Biochemist: The target is a cell wall hydrolase: MSKLLPVLLLSLVLLSSCSAKPETESIEPTELPVFEVTTPEPTPTVPLWSEEEVDVLAKMVWGEARGVPSDTEKAACVWCALNRVDHGYGSITTVVTAPYQFIGYDADNPIDDEIKALCEDVLTRWYAEKDGETNTGRVLPSDYLWFSGDGKHNYFRNAYKGGETWDWSLPSPYET

The starting minibinder is: QLFLGFVGISKALLREKSTAELEKARRKARAFLEEMANKPPLSPRDPPVEHLGEEEQIDFAKSYLAMIEDVLAER

A model of the two together, with the target as the first chain:
Amino acid sequence: MSKLLPVLLLSLVLLSSCSAKPETESIEPTELPVFEVTTPEPTPTVPLWSEEEVDVLAKMVWGEARGVPSDTEKAACVWCALNRVDHGYGSITTVVTAPYQFIGYDADNPIDDEIKALCEDVLTRWYAEKDGETNTGRVLPSDYLWFSGDGKHNYFRNAYKGGETWDWSLPSPYET
Amino acid sequence: QLFLGFVGISKALLREKSTAELEKARRKARAFLEEMANKPPLSPRDPPVEHLGEEEQIDFAKSYLAMIEDVLAER
Repeated sequence: MSKLLPVLLLSLVLLSSCSAKPETESIEPTELPVFEVTTPEPTPTVPLWSEEEVDVLAKMVWGEARGVPSDTEKAACVWCALNRVDHGYGSITTVVTAPYQFIGYDADNPIDDEIKALCEDVLTRWYAEKDGETNTGRVLPSDYLWFSGDGKHNYFRNAYKGGETWDWSLPSPYET
Repeated sequence: QLFLGFVGISKALLREKSTAELEKARRKARAFLEEMANKPPLSPRDPPVEHLGEEEQIDFAKSYLAMIEDVLAER
């Protein structure tokens, strides 16, 4: 059935606080030792992923699919990397930067604002799945971990050798 | 041969890269293949991904290097 291996590398993301520090202060207790454990790292503005993670995805999509006009296909490149995370290949950064797995990735690739926004949209849907939501707008099934491209289209497959090519039969929130 | 996943860049796409970019990519691919050929047995490490897909990584690196060399030879 399923082997949910990577429970969540981000589980330590410092669940901080919904509070944003707005009014905690009005209820300051007292001389209890103020136990602010000085945790020095501020939480990123995006609570579920770091800027590094989304930037790495954006550079990957730029390298793999910048010439592909379909946003559904660009989103599928992101889902392919996240599917590998779900299958235990490692963190987002480890998956995308694994040698020769996402050939288009290069640290020097530019970050395109529209591609980055698409990566954030897919990440939001992926985390909704981790919260138990269904029908999140996923455009690539979870067992599609490989793809190739010809500069105009990408072809996704569900096995390292052989397998089936994805037929785009899921509804796309990007209108393709 | 079958695309083994992520080596989907055609020679046409490689021809759009500068010679300097191709030479950098060639150096990286050669260094990777040399590293993998001299790699000691796996040691226990934290990320499992280092071991998942190593055969795929080597196969893709060889195919990619061959395409880079073909494109460079055209120049």

All structures and binding effects here are computed, and none has been checked by experiment.

What does F60Y do, in the binder's third helix?

Structural biologist: Predicted binding is about the same. Tyr60 keeps phenylalanine's contacts with target Tyr100 and Tyr160 and adds Gln101, but the binder shifts and its Ile9 leaves target Ile103. The parent sequence keeps Phe60.

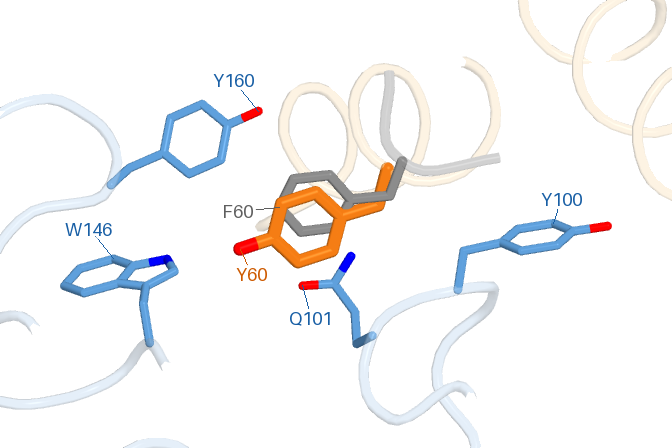
F60Y, with the old side chain gray, the new one orange, and target Tyr100, Gln101, Trp146 and Tyr160 blue. The close-ups each come from a single predicted structure, whose polar contacts are dashed; the text follows the consensus of the predictions, so the two can differ.

Biochemist: And V7S, in the N-terminal loop?

Structural biologist: This mutant is a better predicted binder and becomes the parent sequence. Val7 only grazes target Ile103, whereas Ser7 forms a backbone-to-backbone hydrogen bond with target Phe147. Binder Phe60 also gains contact with target Gln101. A small, unbranched residue may let the loop settle closer.

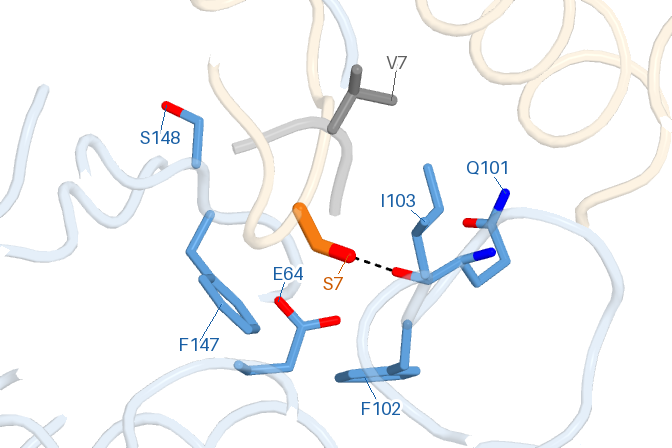
V7S, with the old binder overlaid on the new pose, near target Glu64, Ile103 and Phe147.

Biochemist: What about F6N+G53A?

Structural biologist: It is a far better predicted binder, and both edits carry forward. In the loop, Phe6 has a backbone hydrogen bond to target Ser148. Asn6 instead bonds to the backbones of target Gln101 and Phe147, resting against both and Trp146. In the third helix, Ala53 meets target Tyr89, which glycine hardly reaches. Binder Ser7 gains hydrogen bonds to target Glu64 and Gly149, while binder Leu52 leaves target Gly88 and Tyr89. Neither edit can take the credit alone.

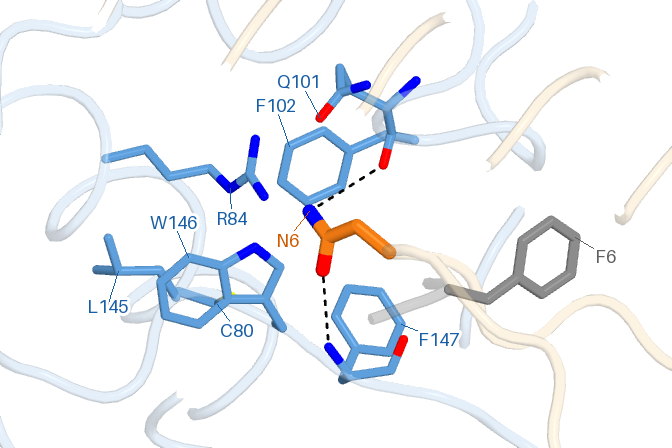
F6N among target Arg84, Gln101, Phe102, Trp146 and Phe147.

Biochemist: How does E55D fare, in the third helix?

Structural biologist: It makes a poorer predicted binder, so Glu55 stays. Glutamate lies against target Tyr160, while aspartate, with the same charge but one methylene fewer, seems too short to do so. Binder Leu52 loses that ring too, although binder Asn6 gains hydrogen bonds.

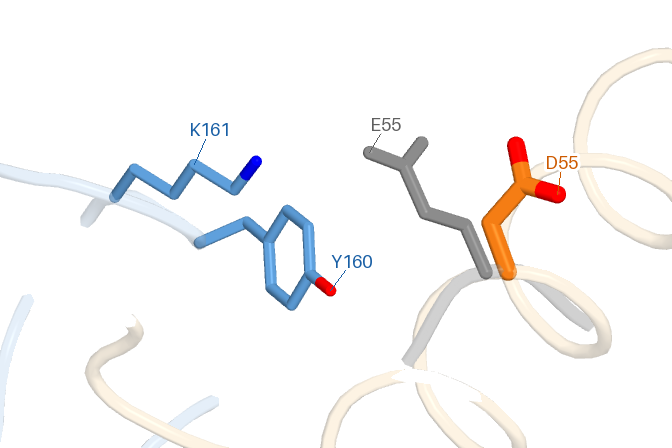
E55D beside target Tyr160 and Lys161.

Biochemist: What happens with N6Y?

Structural biologist: The mutant is a poorer predicted binder than the parent sequence. Tyr6 touches target Ser148 but gives up asparagine's bonds to the target backbone at Gln101 and Phe147, and binder Ser7 loses its own bond to Phe147. The ring probably cannot fit where the compact amide does. Asn6 stays.

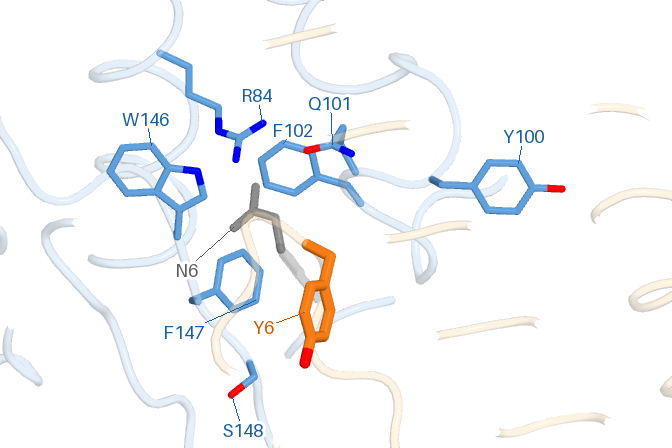
N6Y with target Gln101, Trp146, Phe147 and Ser148.

Biochemist: And A29S, in the second helix?

Structural biologist: It is a comparable predicted binder and is not kept. Both residues sit against target Tyr100 and hydrogen-bond to it through their backbone. Serine adds another bond to Tyr100, which perhaps only repays the cost of taking its hydroxyl out of water.

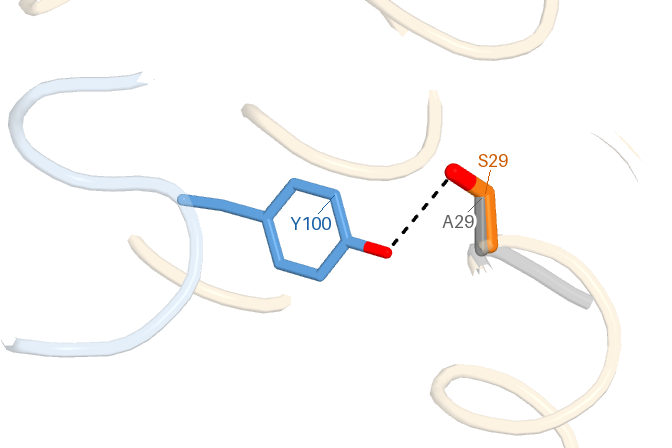
A29S next to target Tyr100.

Biochemist: What does A61V do, in the third helix?

Structural biologist: The result is a far poorer predicted binder, so Ala61 remains. Valine still touches target Tyr100, and binder Gln57 and Phe60 gain contacts, but binder Asn6 loses its bonds to target Gln101 and Phe147. Extra bulk against Tyr100 may disturb the seating of the loop.

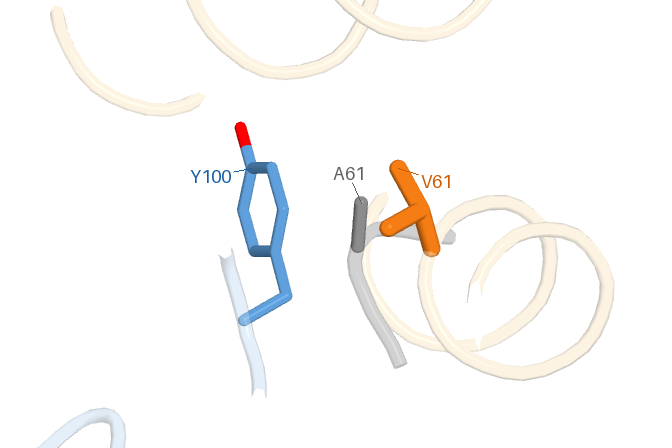
A61V beside target Tyr100.

Biochemist: How about N6T+Y64M?

Structural biologist: Together they give a poorer predicted binder, and neither is kept. Thr6 lacks asparagine's hydrogen bonds and merely brushes target Glu64, Gln101 and Ile103. In the third helix, Met64 retains tyrosine's contact with target Tyr100 but not Ile103. Binder Ser7 also loses its bond to target Gly149. Either edit, or both, could be responsible.

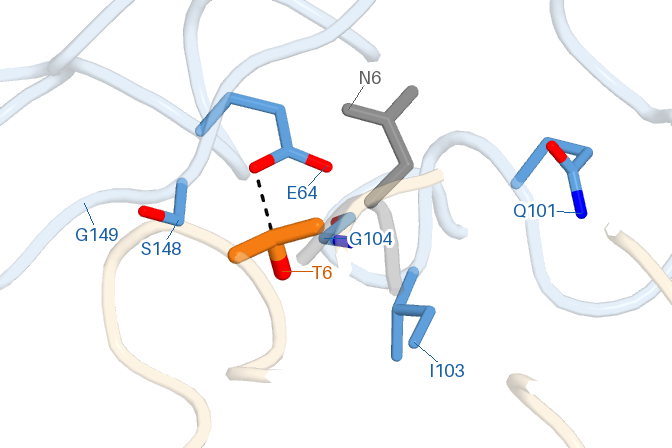
N6T, with the old binder overlaid on the new pose, near target Glu64, Gln101 and Ile103.

Biochemist: And L52V, in the third helix?

Structural biologist: This is a poorer predicted binder, so Leu52 stays. Leucine reaches target Tyr160, while the shorter valine only skims target Tyr89. Binder Glu55 also loses Tyr160, and the loop's hydrogen bonds rearrange. As with E55D, reach toward that ring appears to matter.

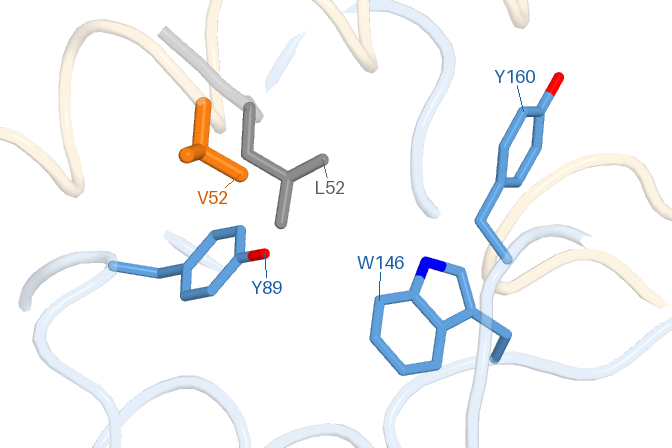
L52V with target Tyr89, Trp146 and Tyr160.

Biochemist: What of V49W, in the same helix?

Structural biologist: Tryptophan makes it a poorer predicted binder, and the parent sequence stands. Both side chains contact target Gly88 and Tyr89, so the larger one finds no new partner. Binder Glu56 meanwhile stops resting against Tyr89, possibly through crowding.

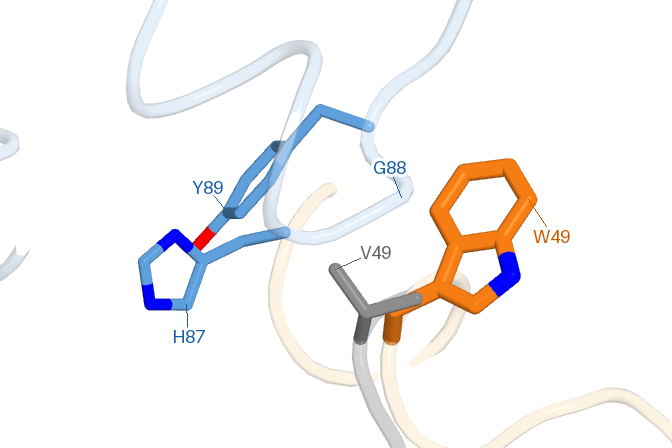
V49W near target His87, Gly88 and Tyr89.

Biochemist: How does F60G fare?

Structural biologist: It is a better predicted binder and becomes the parent sequence. Phe60 lies against target Gln101, Trp146 and Tyr160, whereas Gly60 has only a glancing contact with target Tyr100. Backbone hydrogen bonds appear between binder Glu56 and target Gln101, and between binder Asn6 and target Phe102, though Asn6 loses its bond to Gln101. Removing the ring may let neighbors settle, but the contacts alone don't explain the gain.

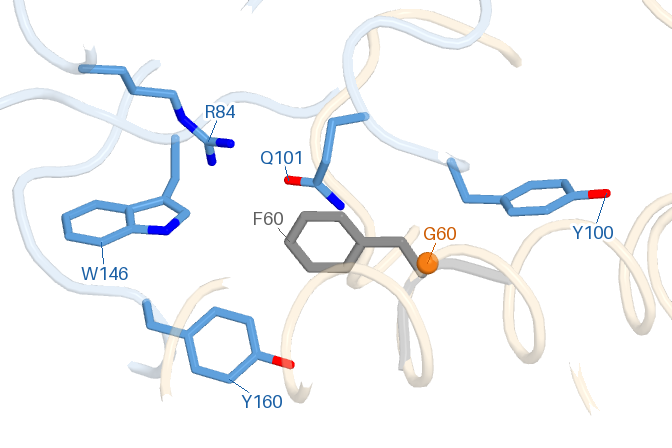
F60G among target Tyr100, Gln101, Trp146 and Tyr160.

Biochemist: And A61F?

Structural biologist: That mutant is a far poorer predicted binder and is dropped. Phe61 contacts target Tyr100 as alanine does, but the binder shifts. Its Asn6 loses the bonds to target Phe102 and Phe147, while its Ile9, Ser10 and Ala12 pick up contacts. As with valine, bulk here seems to dislodge the loop.

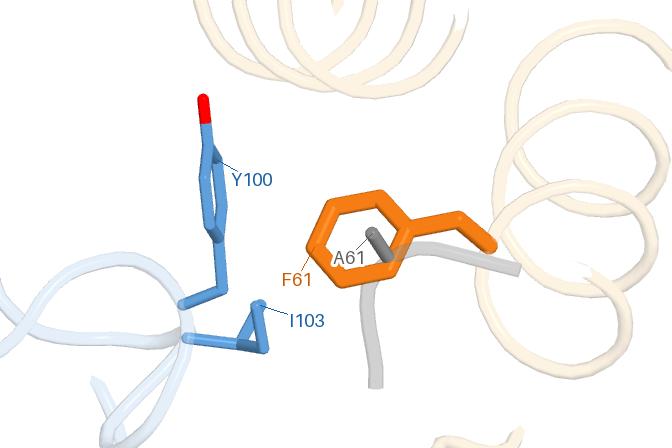
A61F beside target Tyr100 and Ile103.

Biochemist: What does S7V do in this parent sequence?

Structural biologist: Restoring valine gives a poorer predicted binder, so Ser7 stays. Serine hydrogen-bonds to target Glu64 and the backbone of Ile103, and its own backbone pairs with target Phe147 and Gly149. Valine, with no hydroxyl, just leans on Ile103. Binder Gly8 also loses its bond to target Glu64.

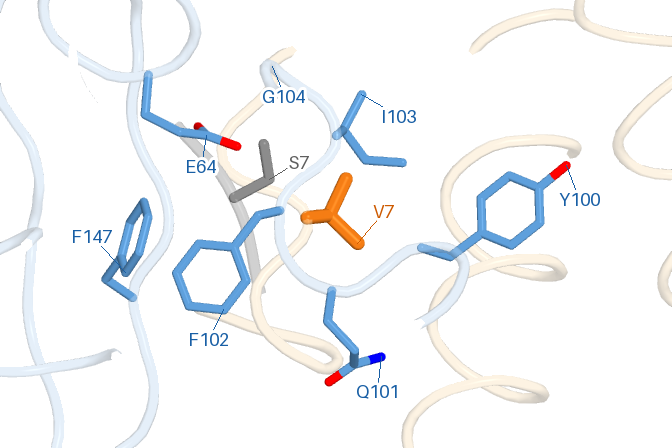
S7V with target Glu64, Ile103 and Phe147.

Biochemist: What about L4P, in the same loop?

Structural biologist: Predicted binding is essentially unchanged, and Leu4 remains. Leucine grazes target Tyr160, and proline is similarly peripheral to target Gln101, Trp146 and Tyr160. Binder Asn6 trades its bond with target Phe102 for simple contact, and binder Ile9 gains target Ile103 and Gly104.

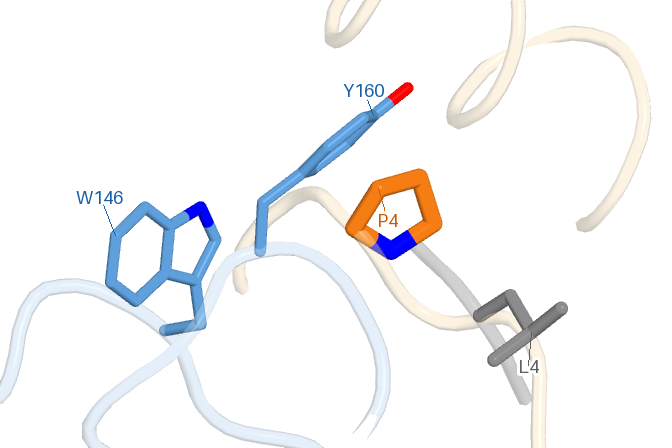
L4P, with the old binder overlaid on the new pose, near target Trp146 and Tyr160.

Biochemist: And L2E+E34A?

Structural biologist: It is neither a better nor a poorer predicted binder, and is not carried forward. Binder positions 2, in the loop, and 34, in the second helix, make no consistent contact with the target before or after, which probably explains the tolerance.

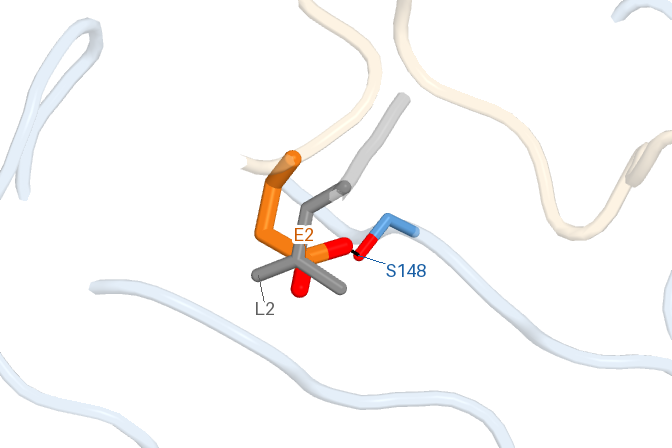
L2E with target Ser148.

Biochemist: Which design is best overall?

Structural biologist: The one carrying F6N+V7S+G53A+F60G, a far better predicted binder than the start, with a confidently modeled interface: QLFLGNSGISKALLREKSTAELEKARRKARAFLEEMANKPPLSPRDPPVEHLAEEEQIDGAKSYLAMIEDVLAER

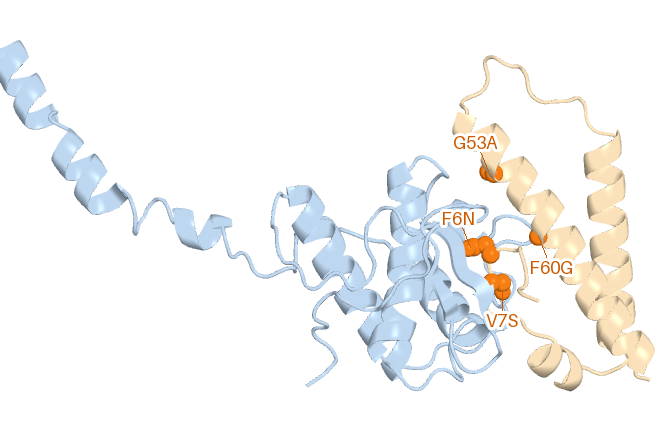
The final complex, with the target pale blue, the binder pale orange and side chains that differ from the start as orange spheres.

Biochemist: So what does this target want from a binder?

Structural biologist: The predictions favor compact polar residues in the binder's loop: Asn6 and Ser7 hydrogen-bond to the target backbone around Phe102 and Phe147, and Ser7 also reaches target Glu64.

The binder's helices gather around target tyrosines. Target Tyr100 is held by binder Lys28, Ala29, Phe32, Ala61 and Tyr64, with small residues favored at 61 and neighboring 60. Target Tyr89 meets binder Val49, Ala53 and Glu56. Target Tyr160 bonds to binder Asp59 and appears to prefer the reach of binder Leu52 and Glu55.

In the binder, the predictions argue against tyrosine at 6, valine at 7, tryptophan at 49, shorter side chains at 52 and 55, and above all added bulk at 61.